# Side-chain swaps in a minibinder against a bacterial CHAD domain-containing protein

Target, a CHAD domain-containing protein: MNNSKLPFVSFEPINKSFRAYLSMEEFILSDKDPELTIRKAVKIYENSIMEMRTFIKEIQSFRNNRKLLPALKIWQLGNAIFELQHNLNKLSLQLDGLYDHLVRDLGVKRKWLEKVIIFRRYLPDENAIPQSLNWGRCEKGTRRIAEKLRKGLPIE

Starting binder, 66 residues: MSEDDFDPKNLDRPRNKELFKELKKVHKEFQKAKKNAKTEEDKAKAQELFDKAYRMLEDFFKRILS

Here is the predicted structure of the unmutated complex.
Amino acid sequence: MNNSKLPFVSFEPINKSFRAYLSMEEFILSDKDPELTIRKAVKIYENSIMEMRTFIKEIQSFRNNRKLLPALKIWQLGNAIFELQHNLNKLSLQLDGLYDHLVRDLGVKRKWLEKVIIFRRYLPDENAIPQSLNWGRCEKGTRRIAEKLRKGLPIE
Amino acid sequence: MSEDDFDPKNLDRPRNKELFKELKKVHKEFQKAKKNAKTEEDKAKAQELFDKAYRMLEDFFKRILS
């Protein structure tokens, strides 16, 4: 994930990120209608945030009811984040400052969000997650556990 | 498409297209200045063009999202 500026707000200067500059150039040189592209990107972002807030409410419900949180619920949130990036990439856009935007709009801690993203990044297949696996087991060594699950290896 | 022409926000679309066309011109000038930059003065002029294009793009986003 890049620290590129948001396509909805601003693009970073050249001296901050070369990839952010290339994304701005792709947008400027695109034969797509730039006004409609921006409006579609805003709608994609808004709809994605609404979905992510639903997942977060479900996650909070497990804590509020003193239930163990399934790892699958965290994976689903991470997957929604990856789908947001994918849908913006279809418009030749990249979300600048992904963590800053999601922390602001979802009301979550940055370090927690990092683990959510890491878990999904290293474990692209939902079916590799046992339904009995609880998130608490994954919070320490998140990448290692995700990689083991991806490879079908036992976690301990 | 024709029904989109009757949407009230479509009244600004020709102006928005013109503004983006001007942005494309400034970006093209930046690319030429960057490619040809040899001296520190040349690089400063290229940076001015980049900053201008960047501001125009930011203003375009703000205009569309307002």

The binder lays two helices across a site that includes the target's strand residues F8 to F11 and helical residues M24, E25, F27, I28, P34, E35, I38 and R39. All structures and binding effects here are computed, not measured. Each variant is made from, and compared with, the current lead, meaning the best design so far.

## F20L/E58Q/F61N/I64M

Q: Binder F20 rests on target F27, I28 and P34, binder F61 on target F8, F11, F27 and I38, and binder I64 on target E35, I38 and R39. Binder E58 has no steady partner. With F20L/E58Q/F61N/I64M, does the binder hold on any differently?

A: Yes, it is predicted to lose much of its hold, and no reliable pose emerges. Polar asparagine probably suits the oily surroundings of binder position 61 poorly, though any of these swaps may contribute.

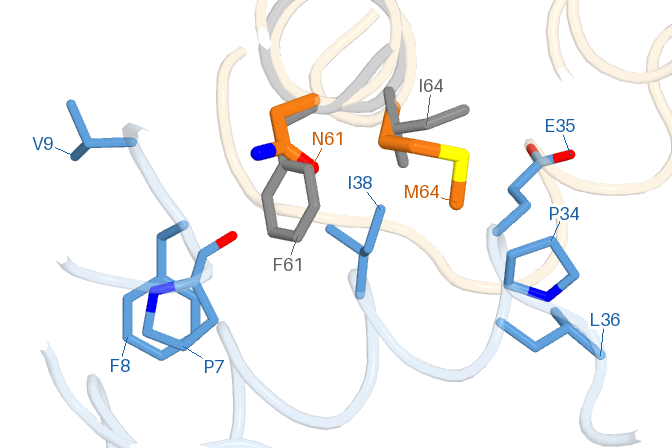
F61N/I64M is overlaid on the earlier pose near target F8, E35 and I38, with old side chains gray, new ones orange and target residues blue. Each close-up shows one of several predicted models, with close polar atoms joined by dashes; some don't hold up in repeat predictions, and the text doesn't count them.

## N10D/R13S/Y54F/I64L

Q: Binder R13 forms salt bridges with target D33 and E35, and binder Y54 hydrogen-bonds to the backbone of target F11 and E12. Binder I64 leans on target I38, while binder N10 has no steady contact. What happens with N10D/R13S/Y54F/I64L?

A: Predicted binding gets much weaker, and the binder's placement becomes uncertain. Serine cannot form salt bridges and phenylalanine lacks tyrosine's hydroxyl, so lost polar anchoring is a possible cause.

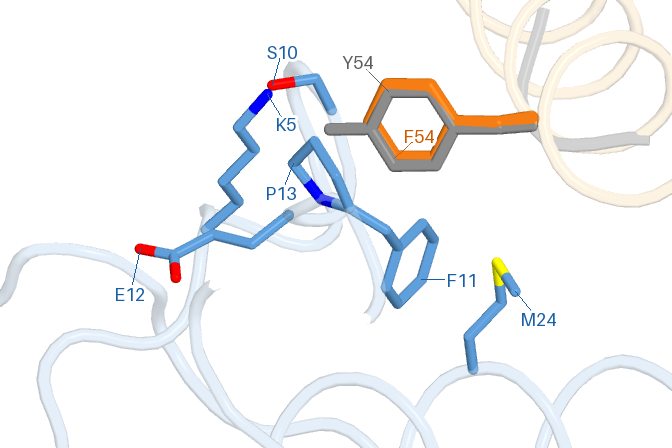
Y54F is overlaid on the earlier pose beside target S10, F11 and E12.

## F20L/H27Q/F30I/F50Y

Q: Binder F20 and H27 both touch target I28, while binder F30 and F50 both meet target I14 and Y21. Might F20L/H27Q/F30I/F50Y bind more poorly?

A: Yes, far poorer binding is expected, with no dependable pose. Removing several rings from the first helix probably costs packing surface, but no single swap can be blamed.

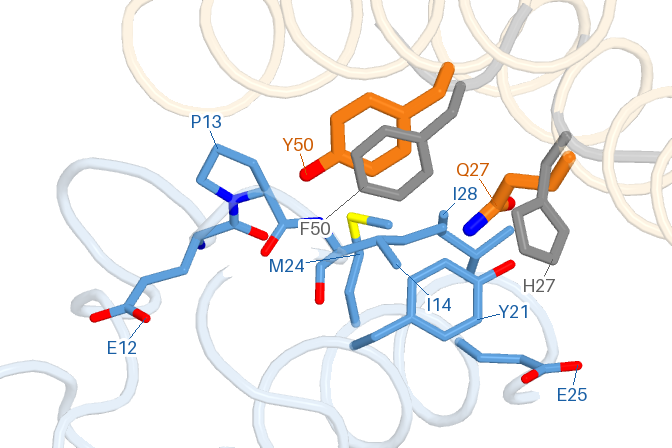
F50Y/H27Q is overlaid on the earlier pose near target I14, Y21, E25 and I28.

## F20I/H27L/Y54N/L57R

Q: Binder F20 and H27 flank target I28, binder Y54 lies along target S10 to E12, and binder L57 nestles against target F11, M24 and F27. Does F20I/H27L/Y54N/L57R change the binder's hold?

A: Yes, the modelled hold is far weaker, and no clear arrangement emerges. Among several suspects, arginine at binder position 57 would bring a charge into a hydrophobic patch, where shedding its water is costly.

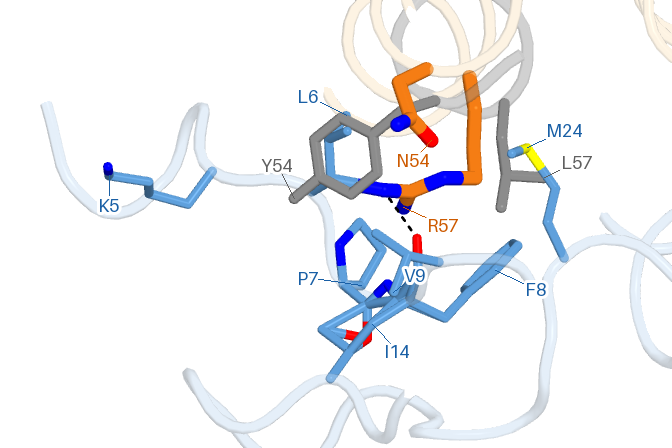
L57R/Y54N is shown with target F8, V9, I14 and M24.

## K9R/L23I/E58R/F60V

Q: Binder K9 sits near the like-charged target R39, binder L23 grazes target I28, and binder F60 covers target P34 and I38. Binder E58 has no lasting contact. What happens to binding with K9R/L23I/E58R/F60V?

A: It is predicted to weaken greatly, leaving the pose unresolved. Valine may be too short to cover the surface that phenylalanine reaches, and K9R keeps a positive charge near target R39.

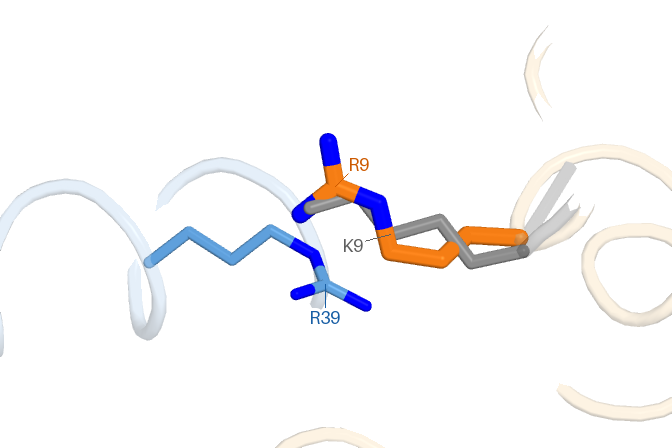
K9R is shown with target R39.

## F20M

Q: Binder F20, on the first helix, sets its ring against target F27, I28 and P34. Might F20M be expected to bind more poorly?

A: Yes, much poorer binding is predicted, without a trustworthy pose. Methionine is also hydrophobic, so oiliness alone seems insufficient. A flat, rigid ring probably fits against the target's phenylalanine and proline better than a flexible chain does.

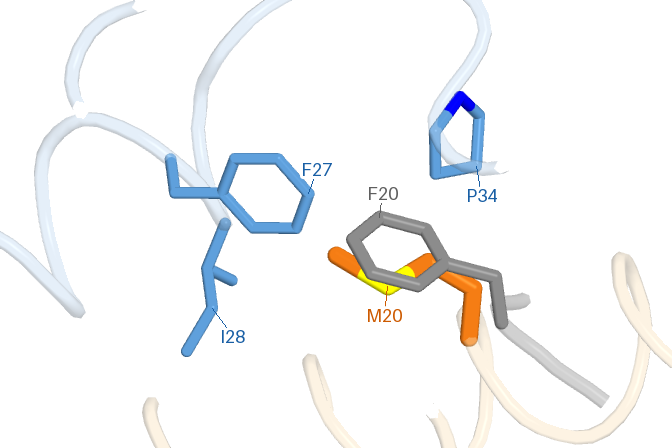
F20M is shown with target F27, I28 and P34.

## R13S/Q31F/Y54F/E58K

Q: Binder R13 pairs with target D33 and E35, binder Q31 brushes target E25, and binder Y54 hydrogen-bonds to the target's backbone. Binder E58 lacks a regular partner. With R13S/Q31F/Y54F/E58K, is the hold any different?

A: Yes, the binder is predicted to lose hold, and its placement is unclear. R13S and Y54F again appear together in a weaker variant, which hints that their polar contacts matter without isolating either swap.

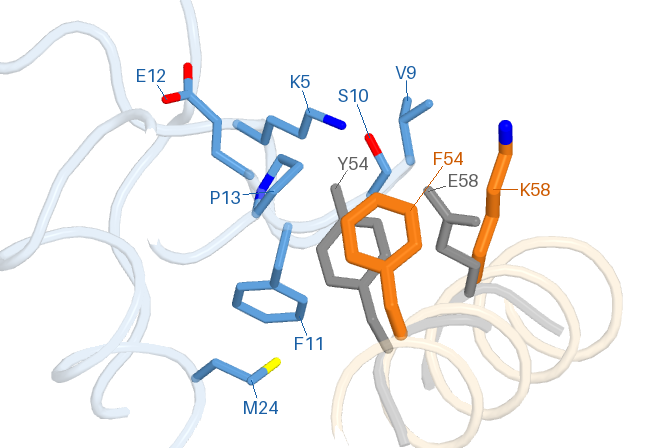
Y54F/E58K is overlaid on the earlier pose near target V9, S10, F11 and E12.

## K24E

Q: Binder K24, on the first helix, lies against target I28. What happens if we go with K24E?

A: Computed binding gets far weaker, with no settled pose. Lysine's long hydrocarbon stem may cover isoleucine better than glutamate can. The new negative charge might also repel acidic target residues such as E25, although the contacts do not establish this.

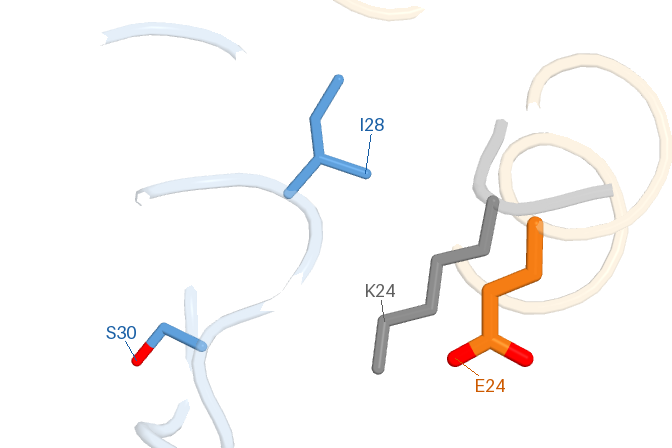
K24E is overlaid on the earlier pose near target I28 and S30.

## H27Y

Q: Binder H27, on the first helix, touches target E25 and I28. Might H27Y bind more poorly?

A: No, it is expected to bind better, and it becomes the current lead. Tyrosine keeps both partners and adds target M24 and L29, so its larger ring probably covers more hydrophobic surface.

The pose also shifts. Binder L57 gains target I28 and binder F60 gains target E35, while binder F30 and F50 leave target Y21, and F50 also leaves target P13.

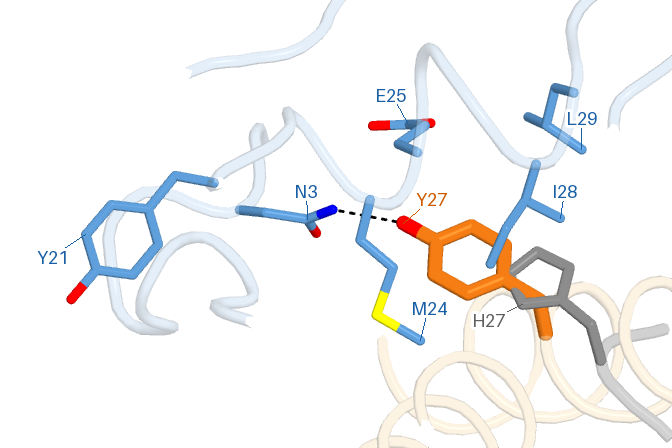
H27Y is shown with target M24, E25, I28 and L29.

## R13Y/F20V/F30T/F60L

Q: Binder R13 bridges to target D33 and E35, binder F20 and F60 share target P34, and binder F30 now has no steady contact. Does R13Y/F20V/F30T/F60L alter the hold?

A: Yes, the predicted hold falls sharply, and the binder cannot be placed reliably. Losing both rings around target P34 is a plausible cause, consistent with F20M.

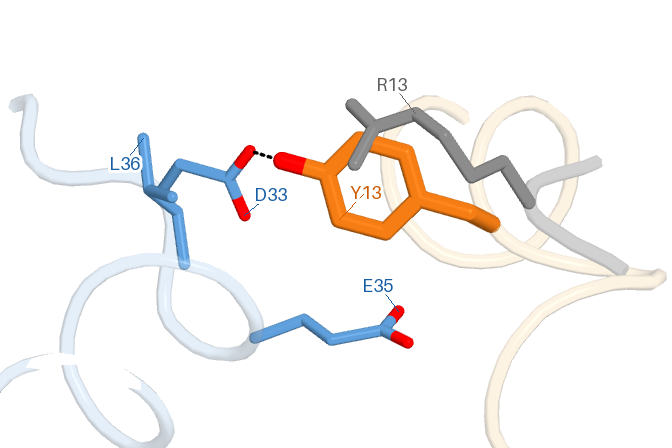
R13Y is shown with target D33, E35 and L36.

## E48A

Q: Binder E48, on the second helix, makes no lasting contact with the target. What happens to binding with E48A?

A: Nothing really; predicted binding is roughly unchanged, and the swap is not kept. Binder K9 now touches target R39, but the alanine stays out of the interface, which probably explains the similar result.

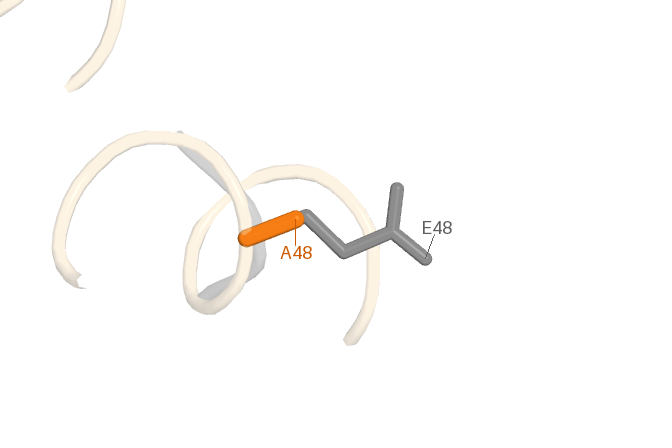
E48A is shown with the old binder overlaid on the new pose and no target residue close enough to draw.

## I64V

Q: Binder I64, near the end of the second helix, touches target E35, I38 and R39, with a backbone hydrogen bond to R39. Might I64V bind more poorly?

A: Yes, poorer binding is expected, so the current lead stands. Valine keeps the same partners and the hydrogen bond, so the contacts do not explain the drop. Being one carbon smaller, it may pack less snugly.

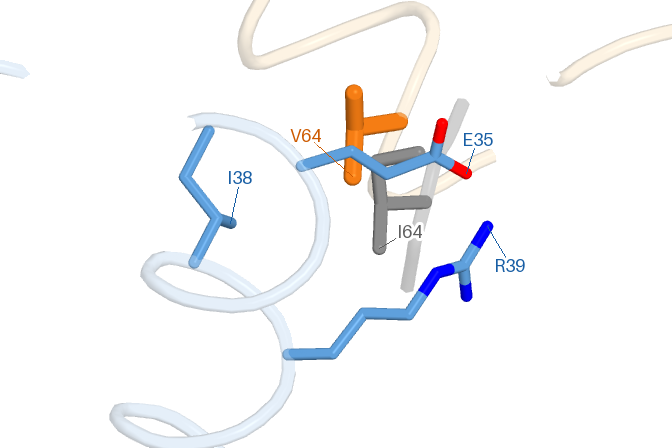
I64V is shown with target E35, I38 and R39.

## R13Y/Q31R/F61I/I64V

Q: Binder R13 pairs with target D33 and E35, and binder Q31 now hydrogen-bonds to target E25. Binder F61 meets target F11, L22, F27 and I38, and binder I64 meets target E35, I38 and R39. Does R13Y/Q31R/F61I/I64V hold on any differently?

A: Yes, it is predicted to hold on better, and all four swaps join H27Y in the current lead. Binder R31 rests on target L29, binder Y27 gains a hydrogen bond to target E25, and binder L57 reaches target L22.

There are losses too. Binder Y13 only skims target E35, binder I61 keeps just target F11 and L22, and binder V64 lacks the backbone hydrogen bond. Since I64V alone is unfavorable, the gain probably comes from the other swaps or from the combination.

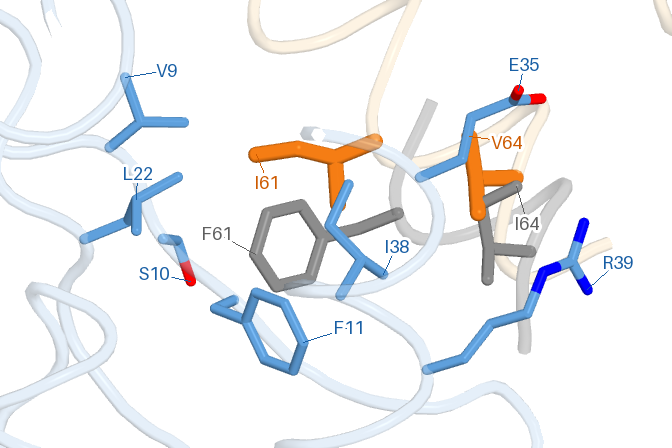
F61I/I64V is shown with target F11, L22, E35, I38 and R39.

## V64L

Q: Binder V64 sits against target E35, I38 and R39. What happens if we go with V64L?

A: Modelled binding gets much weaker. Leucine retains only target E35, although binder I61 picks up target V9. Isoleucine and valine both branch next to the backbone, and that shape may fit here better than leucine's more distant fork.

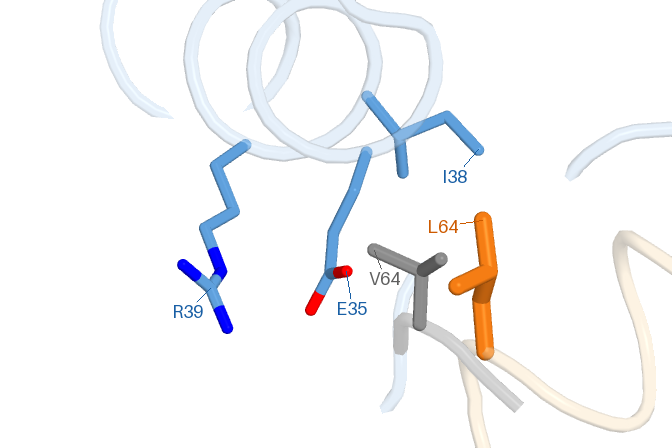
V64L is shown with target E35, I38 and R39.

## F20V

Q: Binder F20 still lies against target F27, I28 and P34. Might F20V bind more poorly?

A: Yes, far poorer binding is expected, and no convincing pose remains. Valine probably cannot span this patch. Leucine, isoleucine and methionine at this binder position also appear only in much weaker predictions, suggesting a need for the ring.

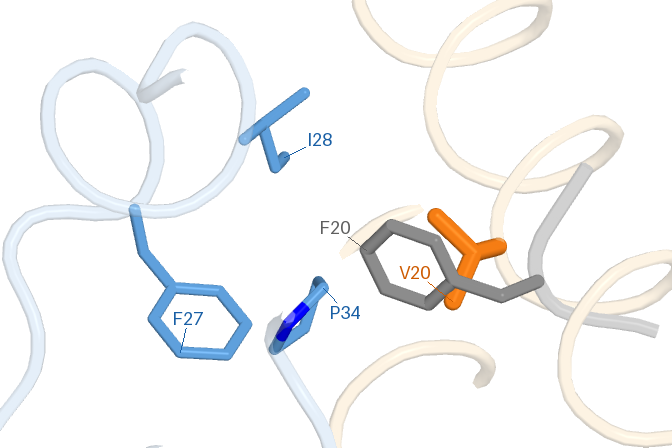
F20V is shown with target F27, I28 and P34.

## L57W

Q: Binder L57, on the second helix, now sits among target V9, L22, M24, F27 and I28. With L57W, does the binder hold on differently?

A: Yes, it is predicted to lose much of its hold. Tryptophan keeps target L22, M24 and F27 but loses V9 and I28, and the pose shifts. Binder Y27, K28 and R31 all leave target L29, while binder F6 reaches target L36 and binder Y13 hydrogen-bonds to target D33. The bulky ring probably levers the binder out of its close fit.

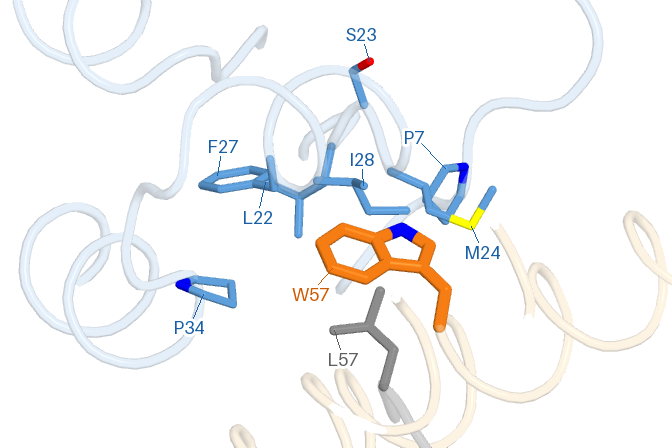
L57W is shown with target L22, M24, F27 and I28.

## What this target wants from a binder

The best design carries R13Y/H27Y/Q31R/F61I/I64V. It is predicted to bind far better than the starting binder, and its interface is modelled with confidence.

Final binder: MSEDDFDPKNLDYPRNKELFKELKKVYKEFRKAKKNAKTEEDKAKAQELFDKAYRMLEDFIKRVLS

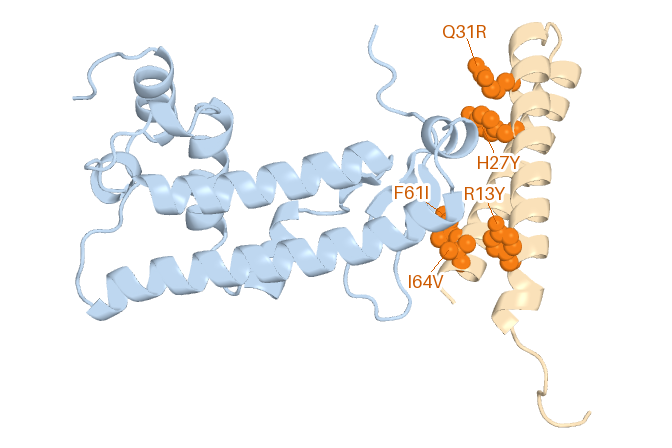
The final complex shows the target in pale blue and the binder in pale orange, with side chains that differ from the start as orange spheres.

The predictions favor closely fitted hydrophobic cover around target M24, F27, I28, P34 and I38. On the binder's first helix, that means phenylalanine at 20, lysine rather than glutamate at 24, and tyrosine at 27, which both packs and hydrogen-bonds to target E25. At the edges, binder R31 meets target L29 and binder N16 hydrogen-bonds to target E35.

On the binder's second helix, they favor leucine at 57, a hydrophobic side chain such as isoleucine at 61, and isoleucine or valine at 64, with isoleucine ahead in the direct comparison. Binder F50, Y54 and F60 seem worth keeping, although none is tested alone; in the final pose Y54 hydrogen-bonds to the backbone of target F8. The salt bridges of binder R13 appear dispensable in at least one combination.

The predictions argue against removing the binder's ring at 20, reversing the charge at 24, crowding 57 with tryptophan or placing leucine at 64. Less certainly, they also disfavor charged or polar side chains at binder positions 57 and 61.